Student: A tyrosine on a helix of FlgC, a bacterial flagellar rod protein, meets several residues of my starting nanobody.

The target is: MGFLDGMDISASGLTAQRLRMDVISDNIANIDTTRTESGDPYKRKYVVLQERPNNFSDILGSSLLSKTAGGVVVSEIGEDASQGELVYDPSNPDANQDGYVEMPNVDITQEMVDMISAYRSYEANVTSFNAYKEMAVKTLEIGK

The starting binder is: EVQLVESGGGLVQAGGSLRLSCVASGITSSLPFLAWYRQPPGNERDWVATILPFIKRYADSVKGRFTVSRDNAKNTLYLQMNSLEPEDTATYYCWDFERNIWGQGTLVTVSS

Tutor: That is the target's Y119, numbering each chain sequentially rather than by an antibody scheme. Every structure and effect on binding here is computed, not measured. Each trial is compared with the reference, the best design so far.

Student: Take F33K+L52F. The binder's F33 rests on the target's M115, I116 and Y119, and its L52 on I28. Tell me plainly whether the pair is predicted to help or harm binding.

Tutor: It harms, and no reliable pose emerges. Lysine may suit that greasy patch poorly, but either change could be responsible.

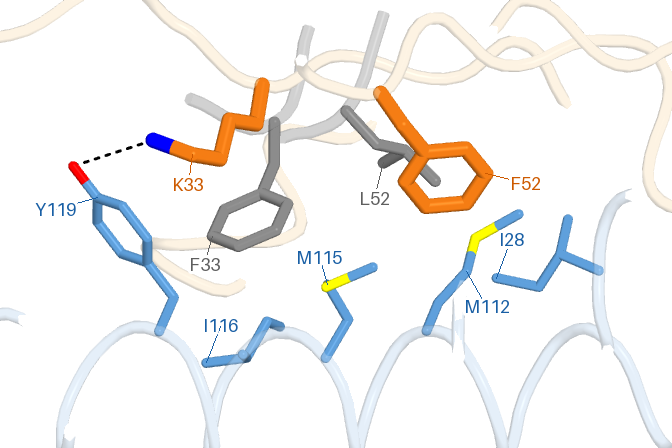
F33K+L52F near the target's I28, M115, I116 and Y119, with old side chains gray, new ones orange and target residues blue. Here and below, any dashes link polar atoms that lie close in one sampled model; the discussion ignores those that don't recur across predictions.

Student: The binder's R57 hydrogen-bonds to the backbone of the target's I28. In what direction, if any, would R57V move predicted binding?

Tutor: Upward, so it joins the reference. Valine packs against I28 and the pose shifts: the binder's W47, T50 and L52 gain the target's I108, M112 and M115, respectively. The binder's S30 loses its hydrogen bonds to R120 and E123, and its P32 leaves Y119. A compact side chain probably lets these nonpolar surfaces settle together.

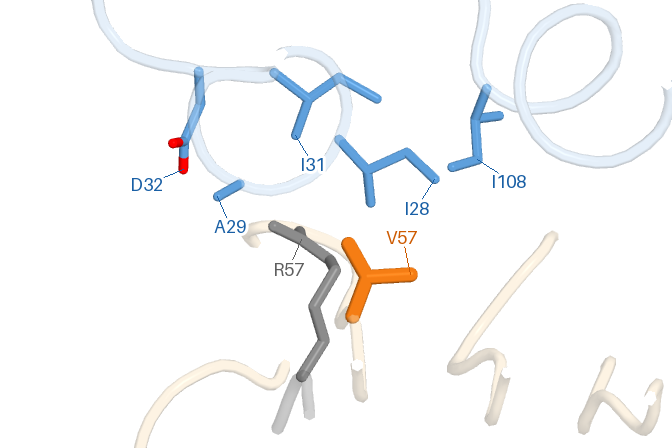
R57V near the target's I28, A29 and I108.

Student: The binder's F33 and P53 both touch the target's Y119. Weaker or stronger in the prediction: F33Y+P53R?

Tutor: Much weaker, with no trustworthy pose. Both add polar groups at a largely nonpolar surface, though their effects cannot be separated.

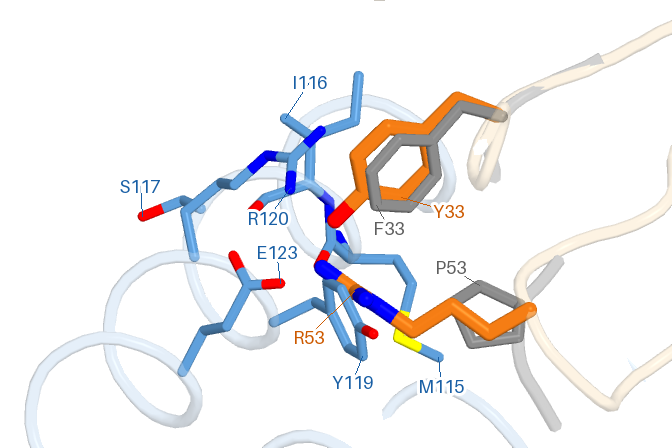
F33Y+P53R, laid onto the earlier design's pose, near the target's M115, I116 and Y119.

Student: Is F33H alone bad news for predicted binding? It replaces the ring on the target's M115, I116 and Y119.

Tutor: Yes, binding suffers badly, and the pose is uncertain. Histidine is also a flat ring, so aromatic shape alone seems insufficient.

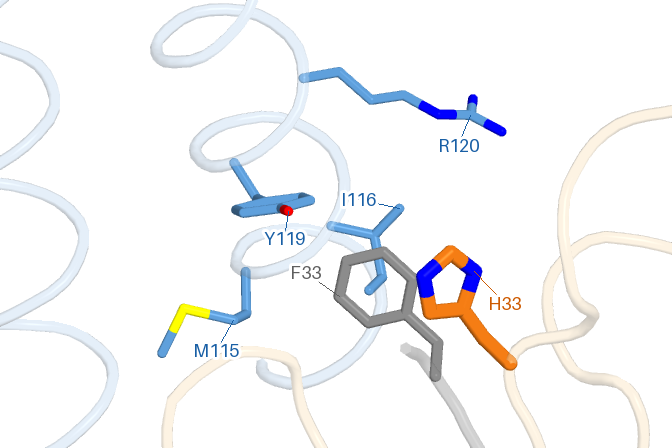
F33H near the target's M115, I116 and Y119.

Student: The binder's P53 lies on the target's Y119, and its F54 on M21 and Y119. True or false: P53I+F54W is expected to cost binding.

Tutor: True, binding is lost. Isoleucine touches the target's M115 and Y119, tryptophan touches M21 and S25, and the binder's P32 returns to Y119. Those contacts don't explain the loss; removing proline's constraint or adding bulk might unsettle CDR2.

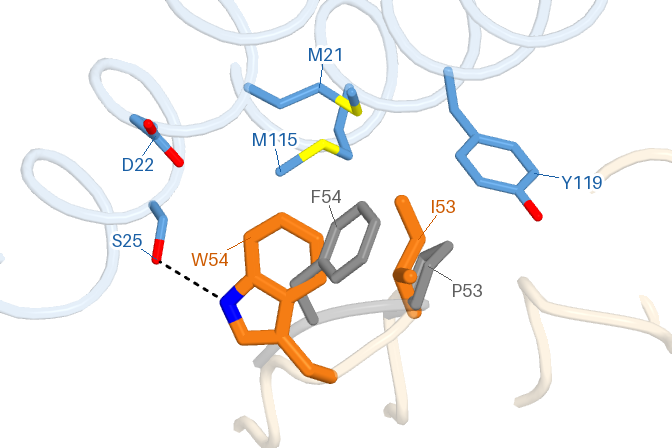
P53I+F54W near the target's M21, S25, M115 and Y119.

Student: The binder's F97 sits against the target's M112 and I116. Does F97Y help or harm predicted binding?

Tutor: Neither, really, so the reference stands. Tyrosine keeps both partners while contacts elsewhere reshuffle. The added hydroxyl seems tolerated but unrewarded.

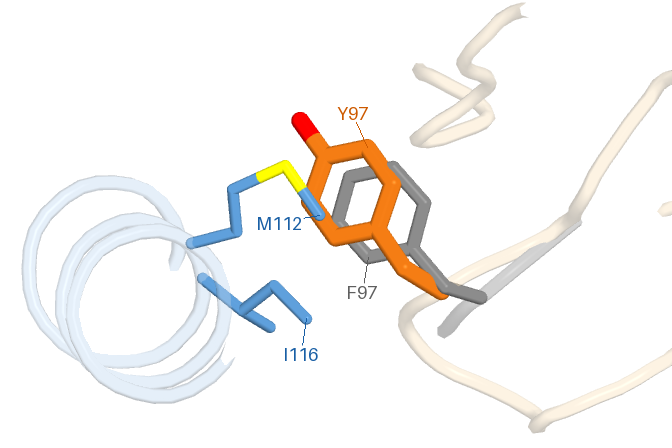
F97Y beside the target's M112 and I116.

Student: Which way would F54D move modelled binding, replacing the ring on the target's M21 and Y119?

Tutor: It stays about where it is, and F54 remains. Aspartate gives up that packing but forms a salt bridge with the target's R18, which may compensate.

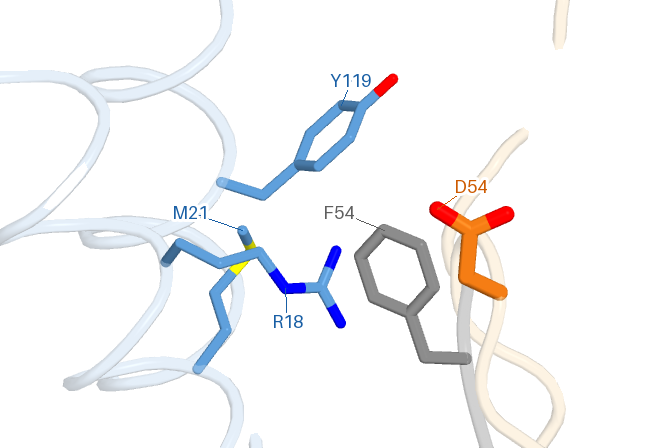
F54D near the target's R18, M21 and Y119.

Student: With F33V in place of the ring on the target's M115, I116 and Y119, is the binder predicted to be weaker or stronger?

Tutor: Weaker, without a dependable pose. Valine is nonpolar but short and branched, so greasiness alone apparently cannot replace phenylalanine.

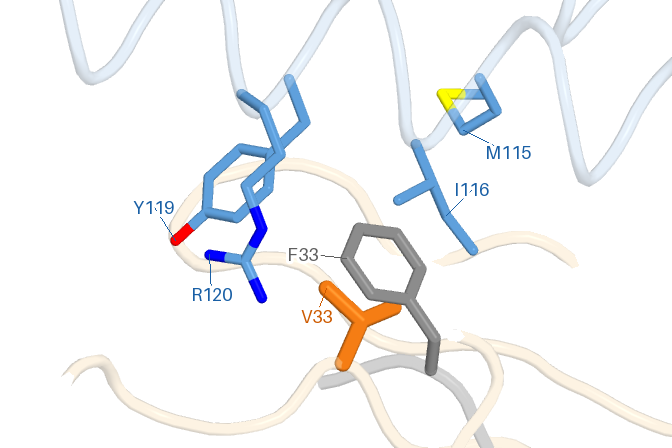
F33V near the target's M115, I116 and Y119.

Student: The binder's V57 leans on the target's I28. Real talk, is V57M bad news for computed binding?

Tutor: Yes, binding suffers, and the binder has no convincing placement. Methionine, like the original arginine, is long and flexible, which suggests this spot prefers something compact.

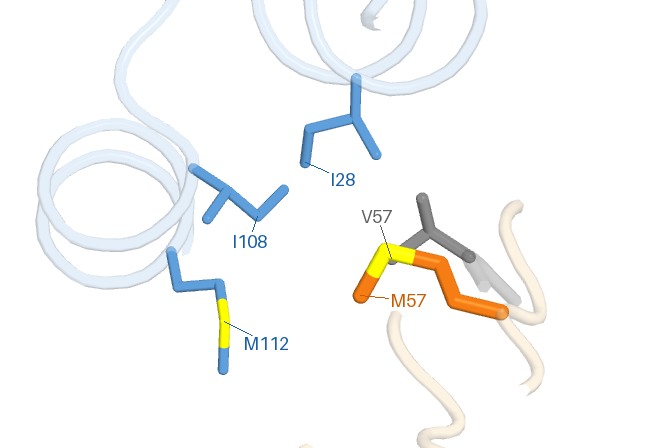
V57M near the target's I28, I108 and M112.

Student: The binder's A59 has no steady partner, while its F97 touches the target's M112 and I116. True or false: A59R+F97A would cost predicted binding.

Tutor: False; it gains binding, and both enter the reference. Arginine packs against the target's loop residue D32 and forms a salt bridge with it, while the binder's K63 loses its own bridge there. Alanine keeps M112, and the binder's W47 and W95 gain the target's I31 and T109. Charge pairing or reduced bulk could help; neither change is isolated.

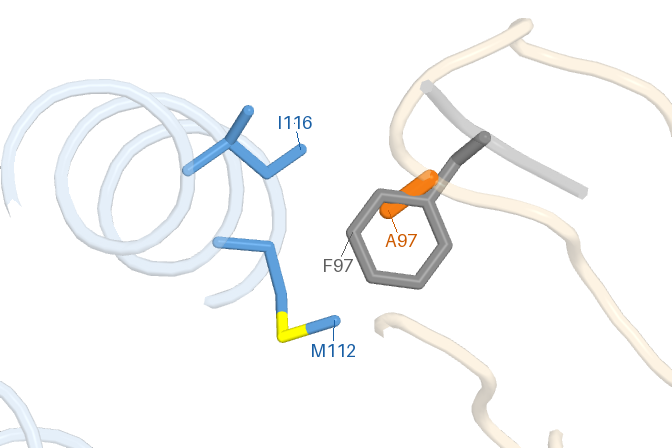
F97A beside the target's M112 and I116.

Student: The binder's F54 now touches the target's M21, Y119 and Y122, and its F33 still covers M115, I116 and Y119. Tell me plainly whether F33D+F54V helps or harms in the model.

Tutor: It harms. Aspartate keeps only I116, and valine finds no lasting partner. Lost packing or a charge beside nonpolar residues might contribute.

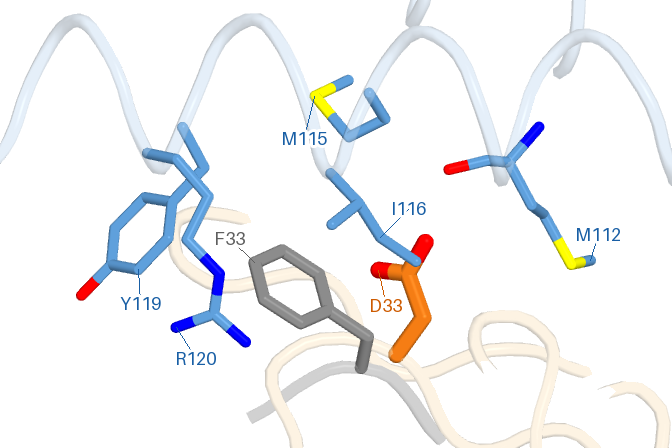
F33D near the target's M115, I116 and Y119.

Student: In what direction would F33Q+F54G move predicted binding, replacing those same rings around the target's Y119?

Tutor: No real direction, and the reference stays. Glutamine touches only I116, glycine has no steady contact, and the binder's W95 gains the target's V113. The contacts don't explain why this pair is tolerated. Still, lost ring packing alone seems unable to account for the previous trial.

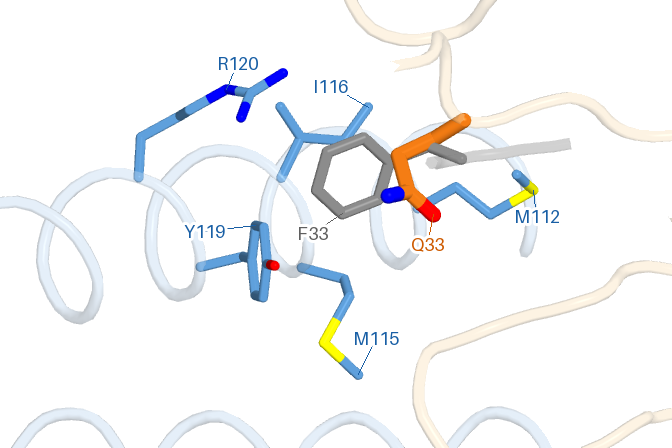
F33Q near the target's M115, I116 and Y119.

Student: The binder's E98 packs against the target's I116 and forms a salt bridge with R120. Is E98I expected to be weaker or stronger?

Tutor: Weaker. Isoleucine keeps I116 but cannot pair with R120, and the binder's W95 and A97 lose the target's T109 and M112. The salt bridge probably helps anchor CDR3.

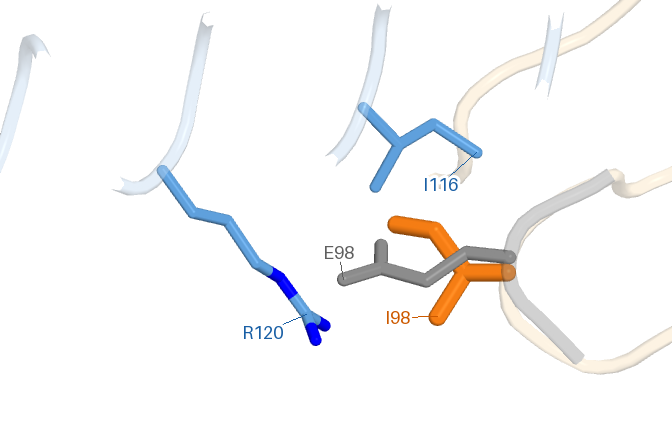
E98I beside the target's I116 and R120.

Student: The binder's I55 rests against the target's S25. Is I55S bad news for predicted binding?

Tutor: No, very good news: binding rises sharply, and the reference takes it. Serine hydrogen-bonds to S25. The binder's F33, L52 and P53 gain the target's M112, S25 and M115, respectively, while its F54 leaves Y119. A small polar partner likely suits the target's hydroxyl and lets neighbors nestle closer.

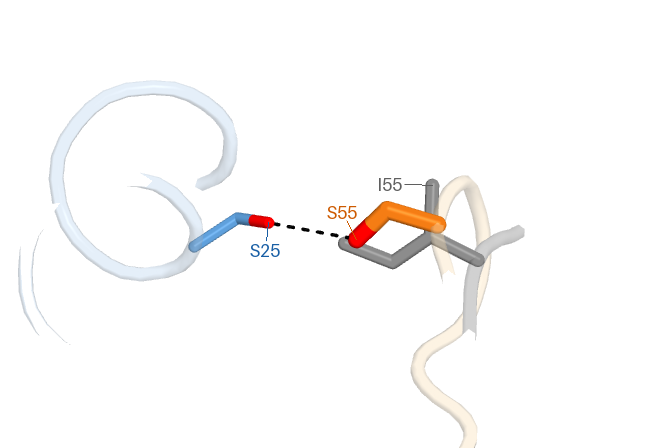
I55S beside the target's S25.

Student: The binder's P32 currently has no consistent target contact. True or false: P32L would cost modelled binding.

Tutor: False; binding is retained, but without a gain the reference stays. Leucine reaches the target's Y119, as the binder's F54 does again, but the packing that arrived with serine disappears. The gains and losses may cancel.

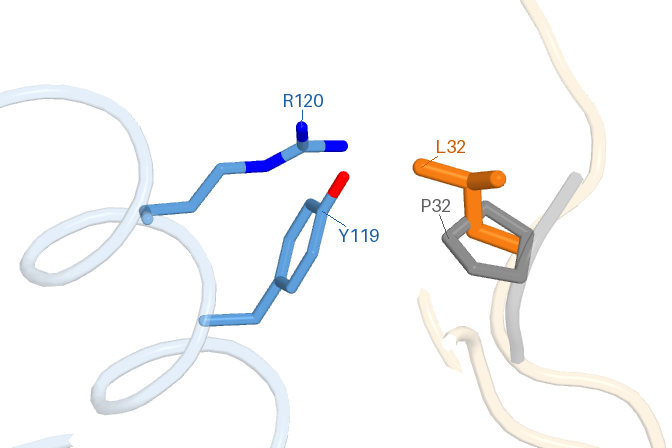
P32L near the target's Y119 and R120.

Student: Does S55L help or harm predicted binding, given the serine's hydrogen bond to the target's S25?

Tutor: It harms. Leucine touches S25 but cannot hydrogen-bond with its side chain, and the binder's F33, L52 and P53 lose their recent gains. As with isoleucine, nonpolar bulk seems a poorer match here.

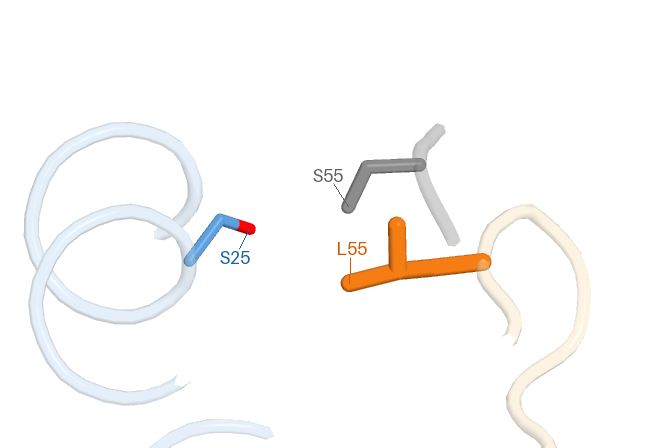
S55L beside the target's S25.

Student: The binder's P53 lies against the target's M115 and Y119. Which way would P53Y move computed binding?

Tutor: Downward. Tyrosine keeps both and adds the target's M21, while the binder's L52 trades M112 for I28. Proline may hold the loop in a useful shape, which would fit every replacement tried there, though only this one comes alone.

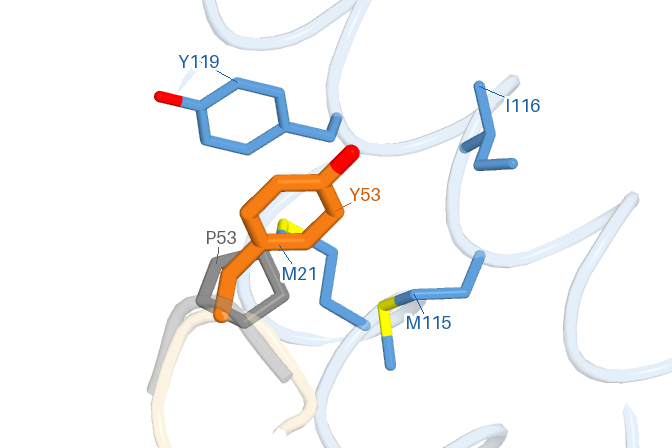
P53Y near the target's M21, M115 and Y119.

Student: Which design comes out best overall?

Tutor: The one carrying I55S+R57V+A59R+F97A. It is predicted to bind far better than the start, with moderate confidence in its interface.

Its sequence is: EVQLVESGGGLVQAGGSLRLSCVASGITSSLPFLAWYRQPPGNERDWVATILPFSKVYRDSVKGRFTVSRDNAKNTLYLQMNSLEPEDTATYYCWDAERNIWGQGTLVTVSS

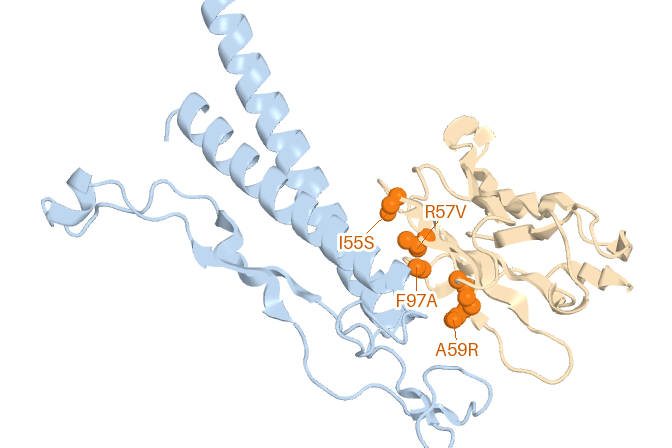
The whole final complex, with the target pale blue, the binder pale orange and side chains that differ from the start as orange spheres.

Student: So what does this target want from a binder?

Tutor: The predictions favor nonpolar cover for the target's M112, M115, I116 and Y119, supplied largely by the binder's F33, L52 and P53, with framework W47 against the target's I28, I31 and I108. On the binder, they favor a small hydrogen-bonding side chain at 55 for the target's S25, a compact nonpolar one at 57 for I28, and an acid at 98 for R120. Arginine at 59, facing the target's D32, is favored together with alanine at 97. Binder positions 32, 54 and 97 allow some variety.

The predictions argue against nonpolar bulk at 55, long side chains at 57, losing the charge at 98, and replacing P53. Phenylalanine is the safest choice at 33, where the only tolerated replacement is glutamine paired with glycine at 54.